# Side-chain replacements in a minibinder against a Streptomyces DUF6415 protein

The target is a DUF6415 family natural product biosynthesis protein from Streptomyces, or possibly one domain of it.

Target sequence: MTKQSIPSSQPYAVDLTTISHTVNQALELRLSLPEREWTDRTTLKLRGHLATLIGDDIWSIETPQSRALIKEAHALLRDAAQPTEATPPGFAYDYMRSLALATRTTVAVYRLRQVNRDKKSRAAEGER

Starting 80-residue minibinder: DRRERRSAKLRLVAFLFYLAFSYFGYEYPPDGSPEGFQDILDKDFEALFQKFSDEESSEDVIHGYYYIHKLYHAFLRALR

Computed backbone of the complex, before any changes:
């Protein structure tokens, strides 16, 4: 392939497989609460994942539903929503699961928008 | 009475969850267990992702599943 062009700013690939793995771990049904340290660490991962996802320009196309989802994601990421050392373990766990549900939904919409963007690109190429 | 208000809240949350569950056309699990409801919701959500072909209709369905999963999460919280 001799037509290599070097983009001056390469897009960062969002690793949806890693994000989905974290989500699945967080949503696993449990007979008892996990260790608080594990909950807090998983929460940190999910917050980073969700922040990365909603910062992508794929969300510039807004529907009423996607606008509401992004608004809720921002609300979840506010400092006031974040568990502290004083937060009871059950509430910290519930927050982690709320993050995981929002993240899973965001991944699903993100993947769908990628698929539809790829279809439009292939259709445009086929017309040429 | 705090116990009566708590019990009434639990009944309301359960009613809203079951109403939404029926509205989306899900079959109730045979055992009625929380695990059975969770399994149905998770499997249907994964199947939905794999069938995507129409951006507008598919996105609305994904958002709908998000709302019923939030109601289910609220229901589980109320049980604790």
């Amino acid at each position: 392939m001799t037509k290599q062009s070097i983009p001056s700013s390469q897009p960062y690939a969002v690793d949806l497989t890693t994000i989905s793995h974290t989500v699945n771990q967080a949503l696993e049904l449990r007979l008892s609460l996990p260790e608080r340290e594990w909950t807090d660490r998983t929460t940190l991962k999910l917050r980073g994942h969700l922040a990365t996802l909603i910062g992508d320009d794929i969300w510039s196309i807004e529907t009423p539903q996607s606008r509401a989802l992004i608004k809720e994601a921002h609300a979840l990421l506010r400092d006031a929503a974040q568990p502290t050392e004083a937060t009871p373990p059950g509430f910290a766990y519930d927050y982690m699961r709320s993050l995981a549900l929002a993240t899973r939904t965001t991944v699903a919409v993100y993947r769908l928008r990628q698929v539809n963007r790829d279809k439009k690109s292939r259709a445009a190429e086929g017309e040429r | 009475d705090r116990r009566e208000r708590r019990s009434a809240k639990l009944r309301l949350v359960a009613f809203l969850f079951y109403l939404a569950f029926s509205y989306f056309g899900y079959e109730y699990p045979p055992d009625g267990s929380p695990e059975g409801f969770q399994d149905i919701l998770d499997k249907d959500f994964e199947a939905l992702f794999q069938k995507f072909s129409d951006e507008e209709s598919s996105e609305d369905v994904i958002h709908g599943y998000y709302y019923i999963h939030k109601l289910y999460h609220a229901f589980l919280r109320a049980l604790r």

The site is mostly helical. The target's Leu69, Leu101, Ala108, Val109 and Leu112 offer a nonpolar surface, accompanied by charged Glu72, Asp94, Arg104 and Arg113 and by Leu29 in a loop. The binder meets it with its second and third helices.

All structures and effects on binding described here are computed predictions, not measurements. Each round modifies the current lead, the best design so far, and only replacements that produce a new lead are carried forward.

## Round 1: glutamate in place of Asp42

The binder's Asp42, in helix 2, forms a salt bridge with target Arg104. The glutamate variant is predicted to bind about as well as the starting design. The pose shifts, Glu42 finds no lasting partner, and some packing against target Leu29, Arg104 and Arg111 disappears. The contacts do not explain why this costs so little.

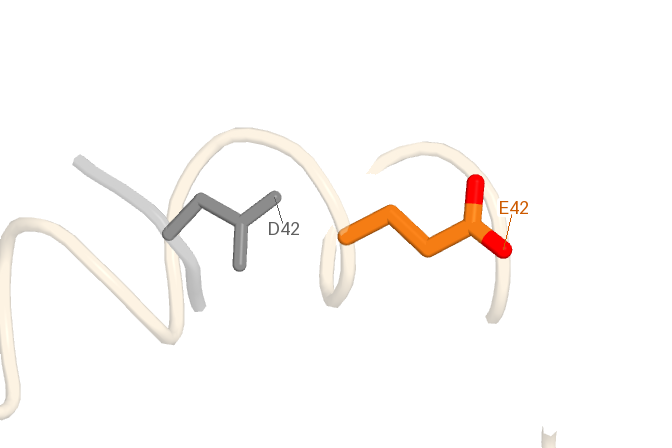
Glutamate (orange) in place of Asp42 (gray), with the old binder overlaid on the new pose; target residues, blue elsewhere, are too distant to draw. Only one of the repeated predictions is pictured each time, with dashes for its possible hydrogen bonds; the text goes by what most predictions agree on, which may be fewer bonds.

## Round 2: lysine in place of Glu55

Glu55 lies in a binder loop and has no persistent contact with the target. Lysine here is a predicted setback. The variant cannot be placed reliably, perhaps because reversing the charge is unfavorable near the target's basic residues.

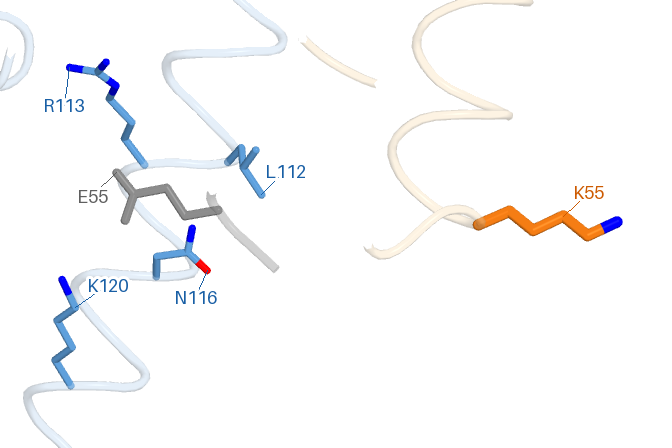
Lysine in place of Glu55, overlaid on the earlier pose, with target Leu112, Arg113, Asn116 and Lys120.

## Round 3: tryptophan in place of Phe49

The binder's Phe49, in helix 2, rests against target Ala108 and Arg111. With tryptophan here, predicted binding goes up, and the variant becomes the current lead. In a shifted pose, Trp49 lies against target Arg104 and Ala108, and binder Glu46 takes over the Arg104 salt bridge from Asp42. The larger ring may bury enough surface to offset packing lost by binder Glu35 and Phe45.

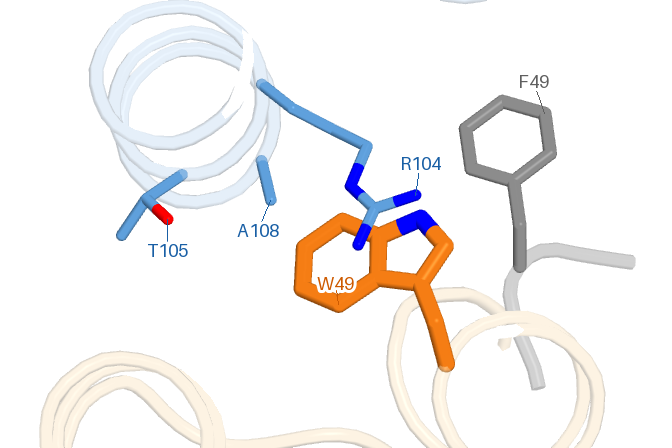
Tryptophan in place of Phe49, with the old binder overlaid on the new pose beside target Arg104, Thr105 and Ala108.

## Round 4: phenylalanine in place of Tyr66

The binder's Tyr66, in helix 3, nestles among target Leu69, Glu72, Leu101, Ala102 and Thr105 and hydrogen-bonds to Glu72. Under the phenylalanine replacement, computed affinity moves downward. The ring keeps its neighbors, but the hydrogen bond is gone, as is one between binder Asp60 and target Gln65. These polar losses plausibly explain the decline.

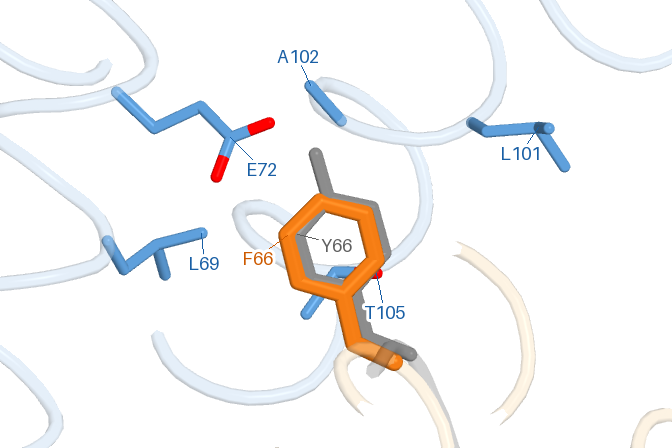
Phenylalanine in place of Tyr66, with target Leu69, Glu72, Leu101, Ala102 and Thr105.

## Round 5: glutamine in place of Trp49

The binder's Trp49 covers target Arg104 and Ala108. In predicted binding, glutamine makes the design superior to the current lead, which it succeeds. Gln49 hydrogen-bonds to target Arg111, and the pose moves again. Binder Asp42 reclaims target Arg104 from Glu46, binder Glu35 returns to target Leu29, and binder Gln38 hydrogen-bonds to the backbone of target Leu27. The slimmer polar side chain may let helix 2 seat more favorably.

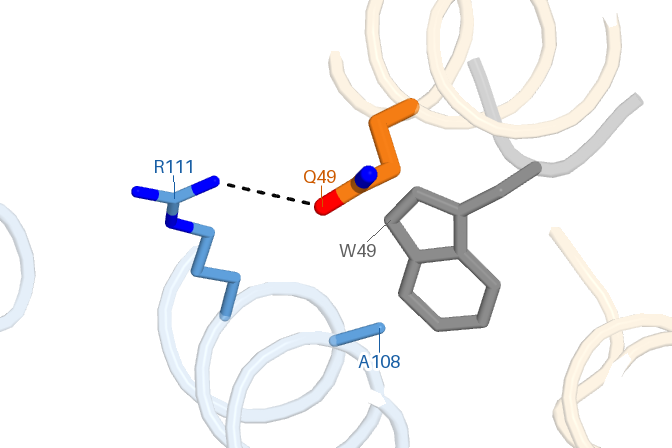
Glutamine in place of Trp49, with the old binder overlaid on the new pose beside target Ala108 and Arg111.

## Round 6: threonine in place of Tyr66

The binder's Tyr66 still bonds to target Glu72 and fills the patch around Leu101. The threonine variant is predicted to bind far worse. No dependable pose emerges, probably because a short, branched side chain can neither fill the ring's space nor carry its hydroxyl as far.

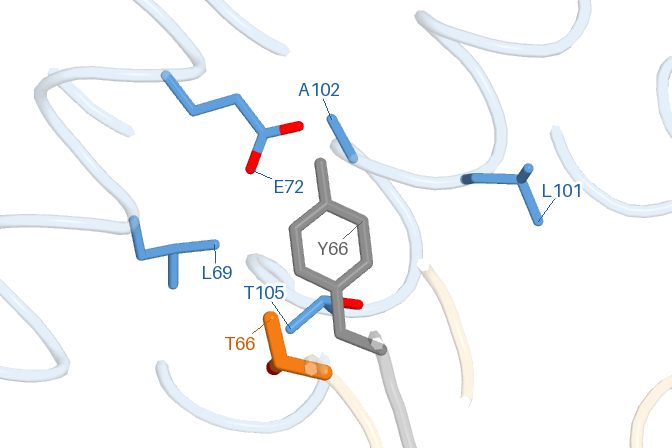
Threonine in place of Tyr66, with target Leu69, Glu72, Leu101, Ala102 and Thr105.

## Round 7: phenylalanine in place of Tyr66, alongside Gln49

This replacement again removes the hydroxyl linking binder Tyr66 to target Glu72, now in the lead carrying Gln49. The prediction is a large setback. This time the binder's placement is uncertain, suggesting that this lead depends more heavily on the hydrogen bond.

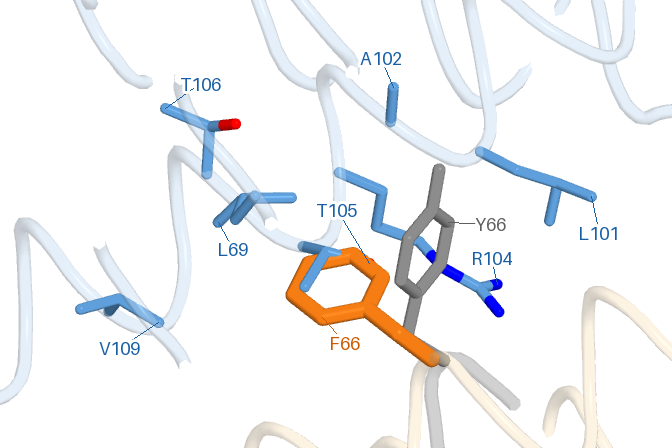
Phenylalanine in place of Tyr66, overlaid on the earlier pose, with target residues including Leu69, Leu101 and Thr105.

## Round 8: tyrosine in place of Asp39

The binder's Asp39, in helix 2, has no regular partner on the target. With tyrosine here, modelled binding drops sharply. Tyr39 also stays unengaged. Binder His73 gains hydrogen bonds to target Ser98 and the Asp94 backbone, while binder Glu35, Phe45 and Phe52 lose their packing against target Leu29, Ala108 and Leu112, respectively. The damage appears indirect, through a loosening along helix 2.

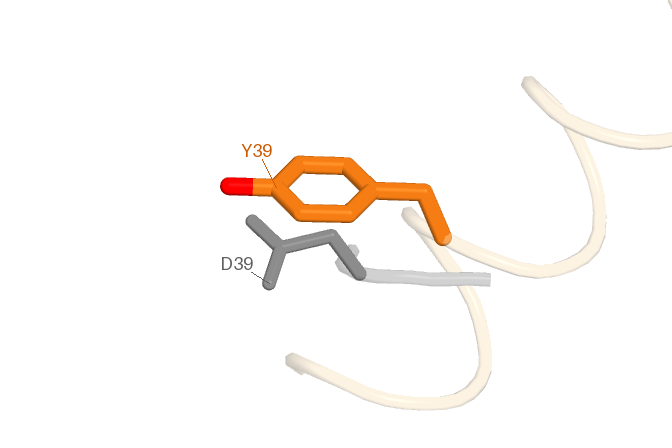
Tyrosine in place of Asp39, with no target residue near enough to draw.

## Round 9: leucine in place of Phe45

The binder's Phe45, in helix 2, leans on target Arg104 and Ala108. Under the leucine replacement, predicted affinity falls steeply. The complex has no well-defined arrangement. Leucine is hydrophobic too, but probably lacks the reach and flat face that suit a ring to lying along arginine.

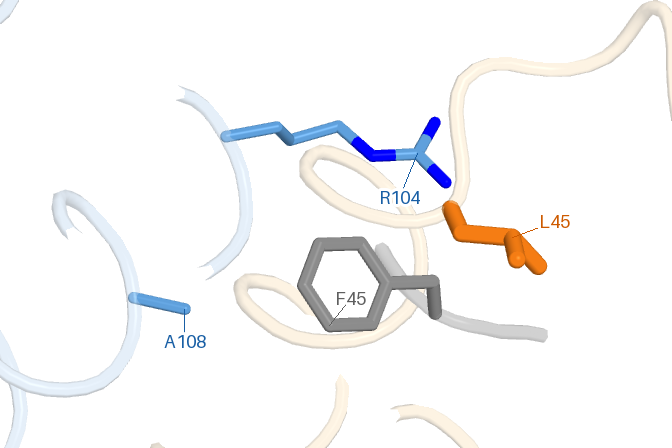
Leucine in place of Phe45, overlaid on the earlier pose, with target Arg104 and Ala108.

## Round 10: aspartate in place of Glu59

The binder's Glu59, early in helix 3, touches target Val109 and Arg113 and forms a salt bridge with the latter. Aspartate is expected to leave binding far inferior to that of the current lead. No reliable pose is found. Since the charge is unchanged, shorter reach is the likely cause.

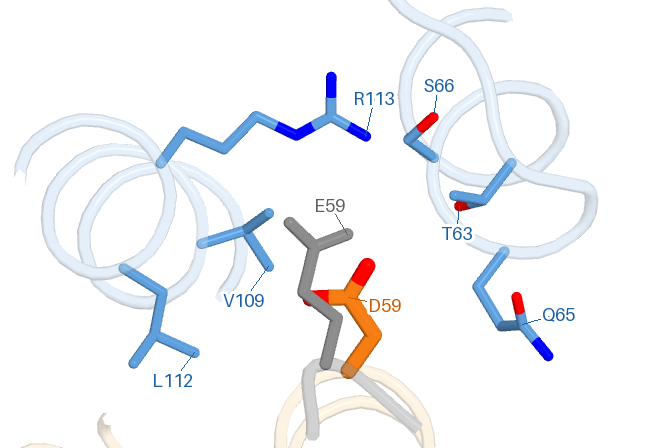
Aspartate in place of Glu59, with target residues including Thr63, Val109 and Arg113.

## Round 11: proline in place of Glu59, isoleucine in place of Leu76

In binder helix 3, Glu59 pairs with target Arg113, while Leu76 only grazes target Leu29 and Arg97. The double variant is predicted to bind much more weakly. Its position on the target is unresolved. Proline removes the charge, and both new residues may disturb the helix, but their effects cannot be separated.

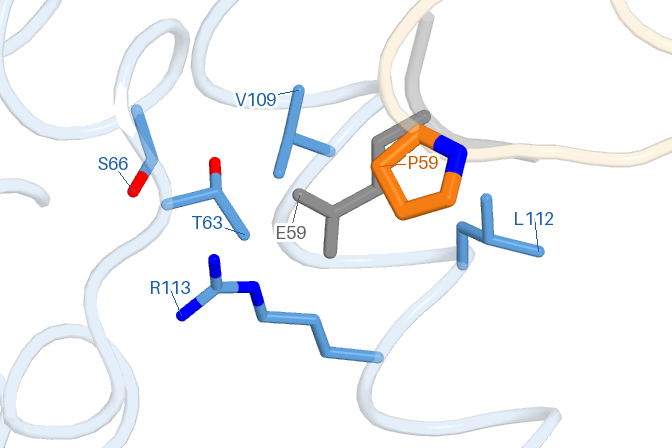
Proline in place of Glu59, overlaid on the earlier pose, with target residues including Val109 and Arg113.

## Round 12: isoleucine in place of Pro34

The binder's Pro34, early in helix 2, brushes target Leu29. Isoleucine is computed to be a major setback. Ile34 makes no sustained contact, and the binder loses the contacts of Glu35 with target Leu29, Gln38 with target Leu27, and Phe52 with target Arg111, although its Lys70 gains packing against target Glu72. Proline may shape the start of the helix so that its neighbors meet the target.

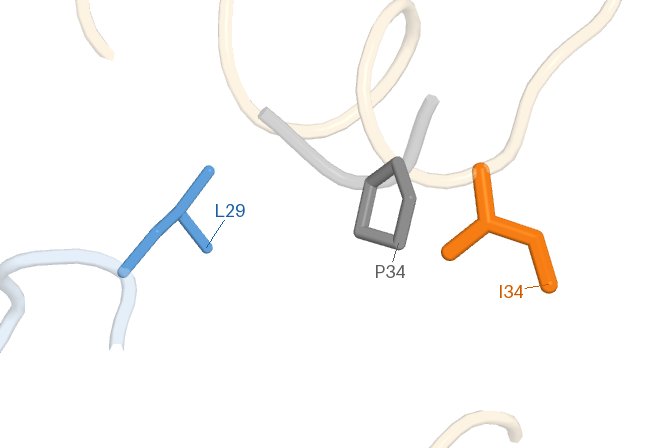
Isoleucine in place of Pro34, with target Leu29.

## Round 13: glutamate in place of Asp54, serine in place of Glu59

The binder's Asp54, ending helix 2, scarcely reaches target Lys119, whereas Glu59 engages target Val109 and Arg113. When both are replaced, predicted binding goes far down. The variant takes up no trustworthy pose. Loss of the long acidic side chain at 59 would fit round 10, though Glu54 may contribute.

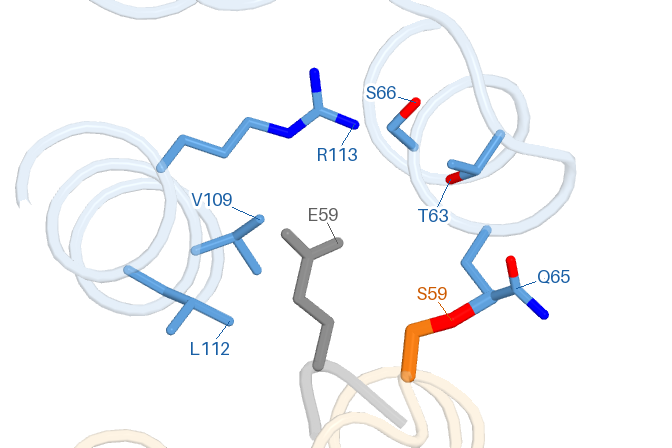
Serine in place of Glu59, with target residues including Thr63, Val109 and Arg113.

## Round 14: glutamate in place of Asp42, phenylalanine in place of Leu76

The binder's Asp42 pairs with target Arg104, and its Leu76 lightly touches target Leu29 and Arg97. Under these replacements, computed affinity moves sharply downward. No convincing complex results. A disturbed salt bridge or crowding by the new ring could be responsible; Glu42 is tolerated in round 1, but in a different lead.

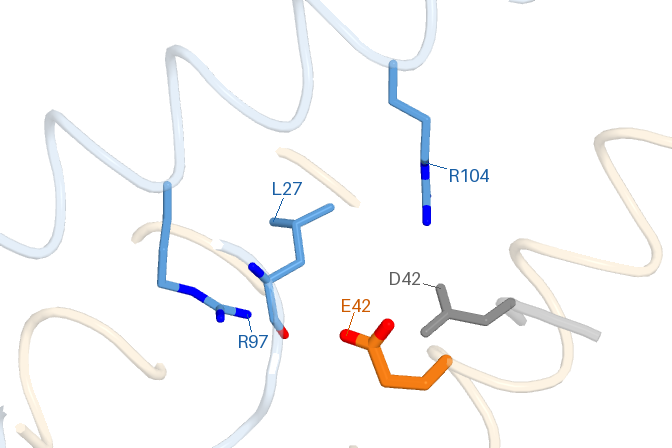
Glutamate in place of Asp42, overlaid on the earlier pose, with target Leu27, Arg97 and Arg104.

## Round 15: valine in place of Glu35, tyrosine in place of Arg77

The binder's Glu35 (helix 2) rests on target Leu29, and its Arg77 (helix 3) on target Asp94. In modelled binding, the variant is far inferior to the current lead. Val35 still meets Leu29, Tyr77 lies against target Phe91 instead, and binder Phe52 loses a backbone hydrogen bond to target Lys119. Removing a positive charge beside Asp94 may matter, but neither replacement is tested alone.

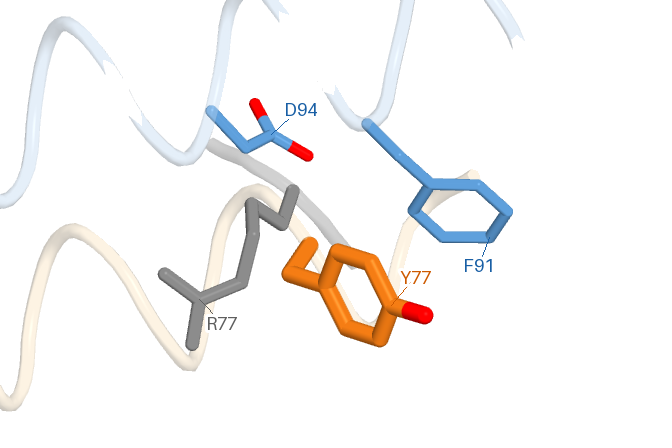
Tyrosine in place of Arg77, with target Phe91 and Asp94.

## Round 16: glutamate in place of Asp60, tyrosine in place of His69

In binder helix 3, Asp60 hydrogen-bonds to target Gln65, while His69 touches target Leu101 and hydrogen-bonds to Arg104. The double variant is predicted to bind better and becomes the current lead. Both hydrogen bonds give way to packing, Glu60 against Gln65 and Tyr69 against Leu101 and Arg104. Binder Glu59 trades packing against target Arg113 for packing and a hydrogen bond with target Thr63, and binder Leu76 settles against target Leu29. The larger side chains may fit the surface more fully, though neither can be credited separately.

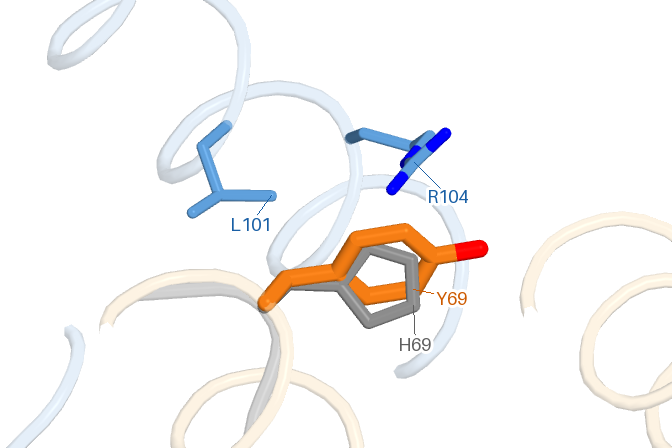
Tyrosine in place of His69, with target Leu101 and Arg104.

## Round 17: tryptophan in place of Gln49

The binder's Gln49 now only skims target Ala108 and Arg111. Restoring tryptophan is a large predicted setback. Trp49 again lies against target Arg104 and Ala108, and the pose shifts. Binder Glu46 and Arg77 gain salt bridges to target Arg104 and Asp94, but binder Glu35, Gln38 and Asp42 lose the contacts gained in round 5. Glutamine's value may therefore lie mainly in the pose it permits.

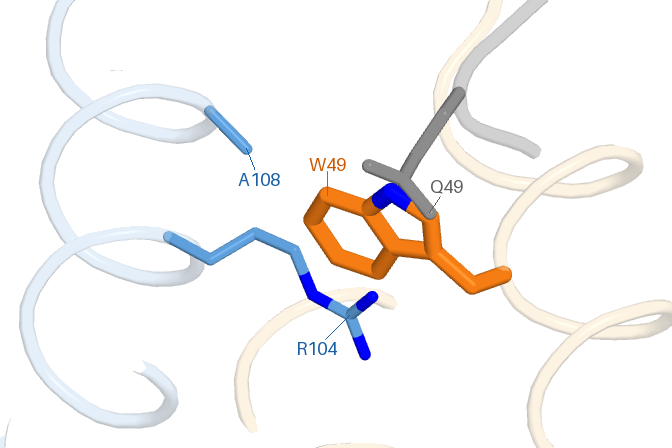
Tryptophan in place of Gln49, with the old binder overlaid on the new pose beside target Arg104 and Ala108.

## Round 18: phenylalanine in place of Tyr66, alongside Glu60 and Tyr69

The binder's Tyr66 hydrogen-bonds to target Glu72 and sits against it, Leu101, Ala102 and Thr105. With phenylalanine here, predicted binding stays about level, and the lead keeps its tyrosine. Phe66 retains the packing and adds target Leu69, while binder Glu59 loses packing against target Thr63. The replacements from round 16 may steady the interface enough to make the hydroxyl dispensable.

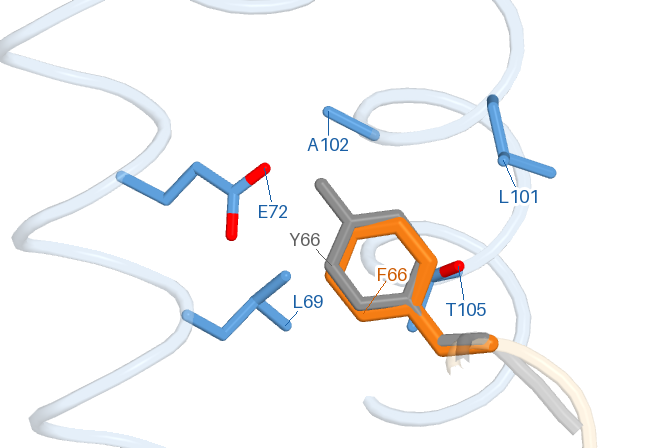
Phenylalanine in place of Tyr66, with target Leu69, Glu72, Leu101, Ala102 and Thr105.

## Round 19: leucine in place of Asp42

The binder's Asp42 holds its salt bridge to target Arg104. Under the leucine replacement, expected affinity falls a long way. The binder has no assured placement, plausibly because a nonpolar side chain deprives Arg104 of the counter-charge this pose uses.

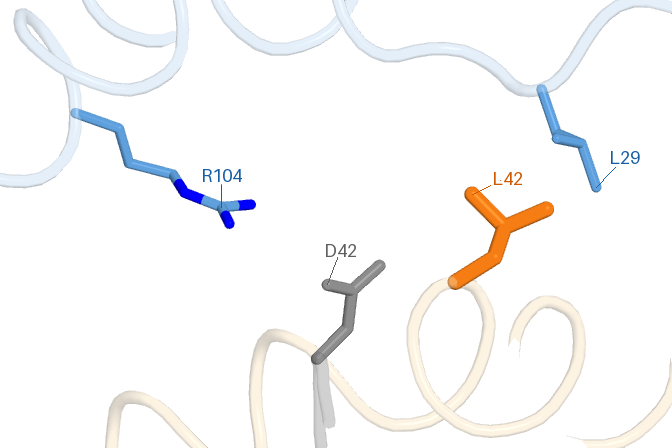
Leucine in place of Asp42, overlaid on the earlier pose, with target Leu29 and Arg104.

## The design with Gln49, Glu60 and Tyr69

The best design comes from round 16 and is predicted to bind far better than the start, with a confidently modelled interface. It carries glutamine in place of Phe49, glutamate in place of Asp60 and tyrosine in place of His69.

Final sequence: DRRERRSAKLRLVAFLFYLAFSYFGYEYPPDGSPEGFQDILDKDFEALQQKFSDEESSEEVIHGYYYIYKLYHAFLRALR

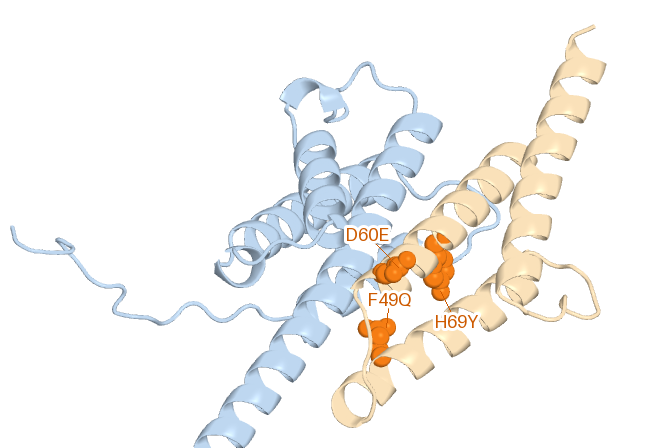
The final complex, with the target pale blue, the binder pale orange and side chains that differ from the start as orange spheres.

The predictions favor a binder that covers the target's helical surface from Leu101 to Leu112 with rings and nonpolar side chains. Binder position 45 prefers phenylalanine to leucine, and 66 calls for an aromatic ring, with tyrosine the safest across leads. Tyr69 is favored together with Glu60. The binder's Phe52 and Ile62 extend this packing, although neither is varied.

Around this core, the predictions favor acids of suitable length: aspartate at binder position 42 for target Arg104, and glutamate at 59 for target Arg113 and Thr63. At binder position 49, glutamine does best, apparently by letting helix 2 reach target Leu27 and Leu29. The changes to avoid are shortening Glu59, making Asp42 nonpolar and removing the rings at 45 or 66. Sparse contact is no assurance that a position is free to change, since the replacements at binder Pro34, Asp39 and Glu55 all weaken predicted binding.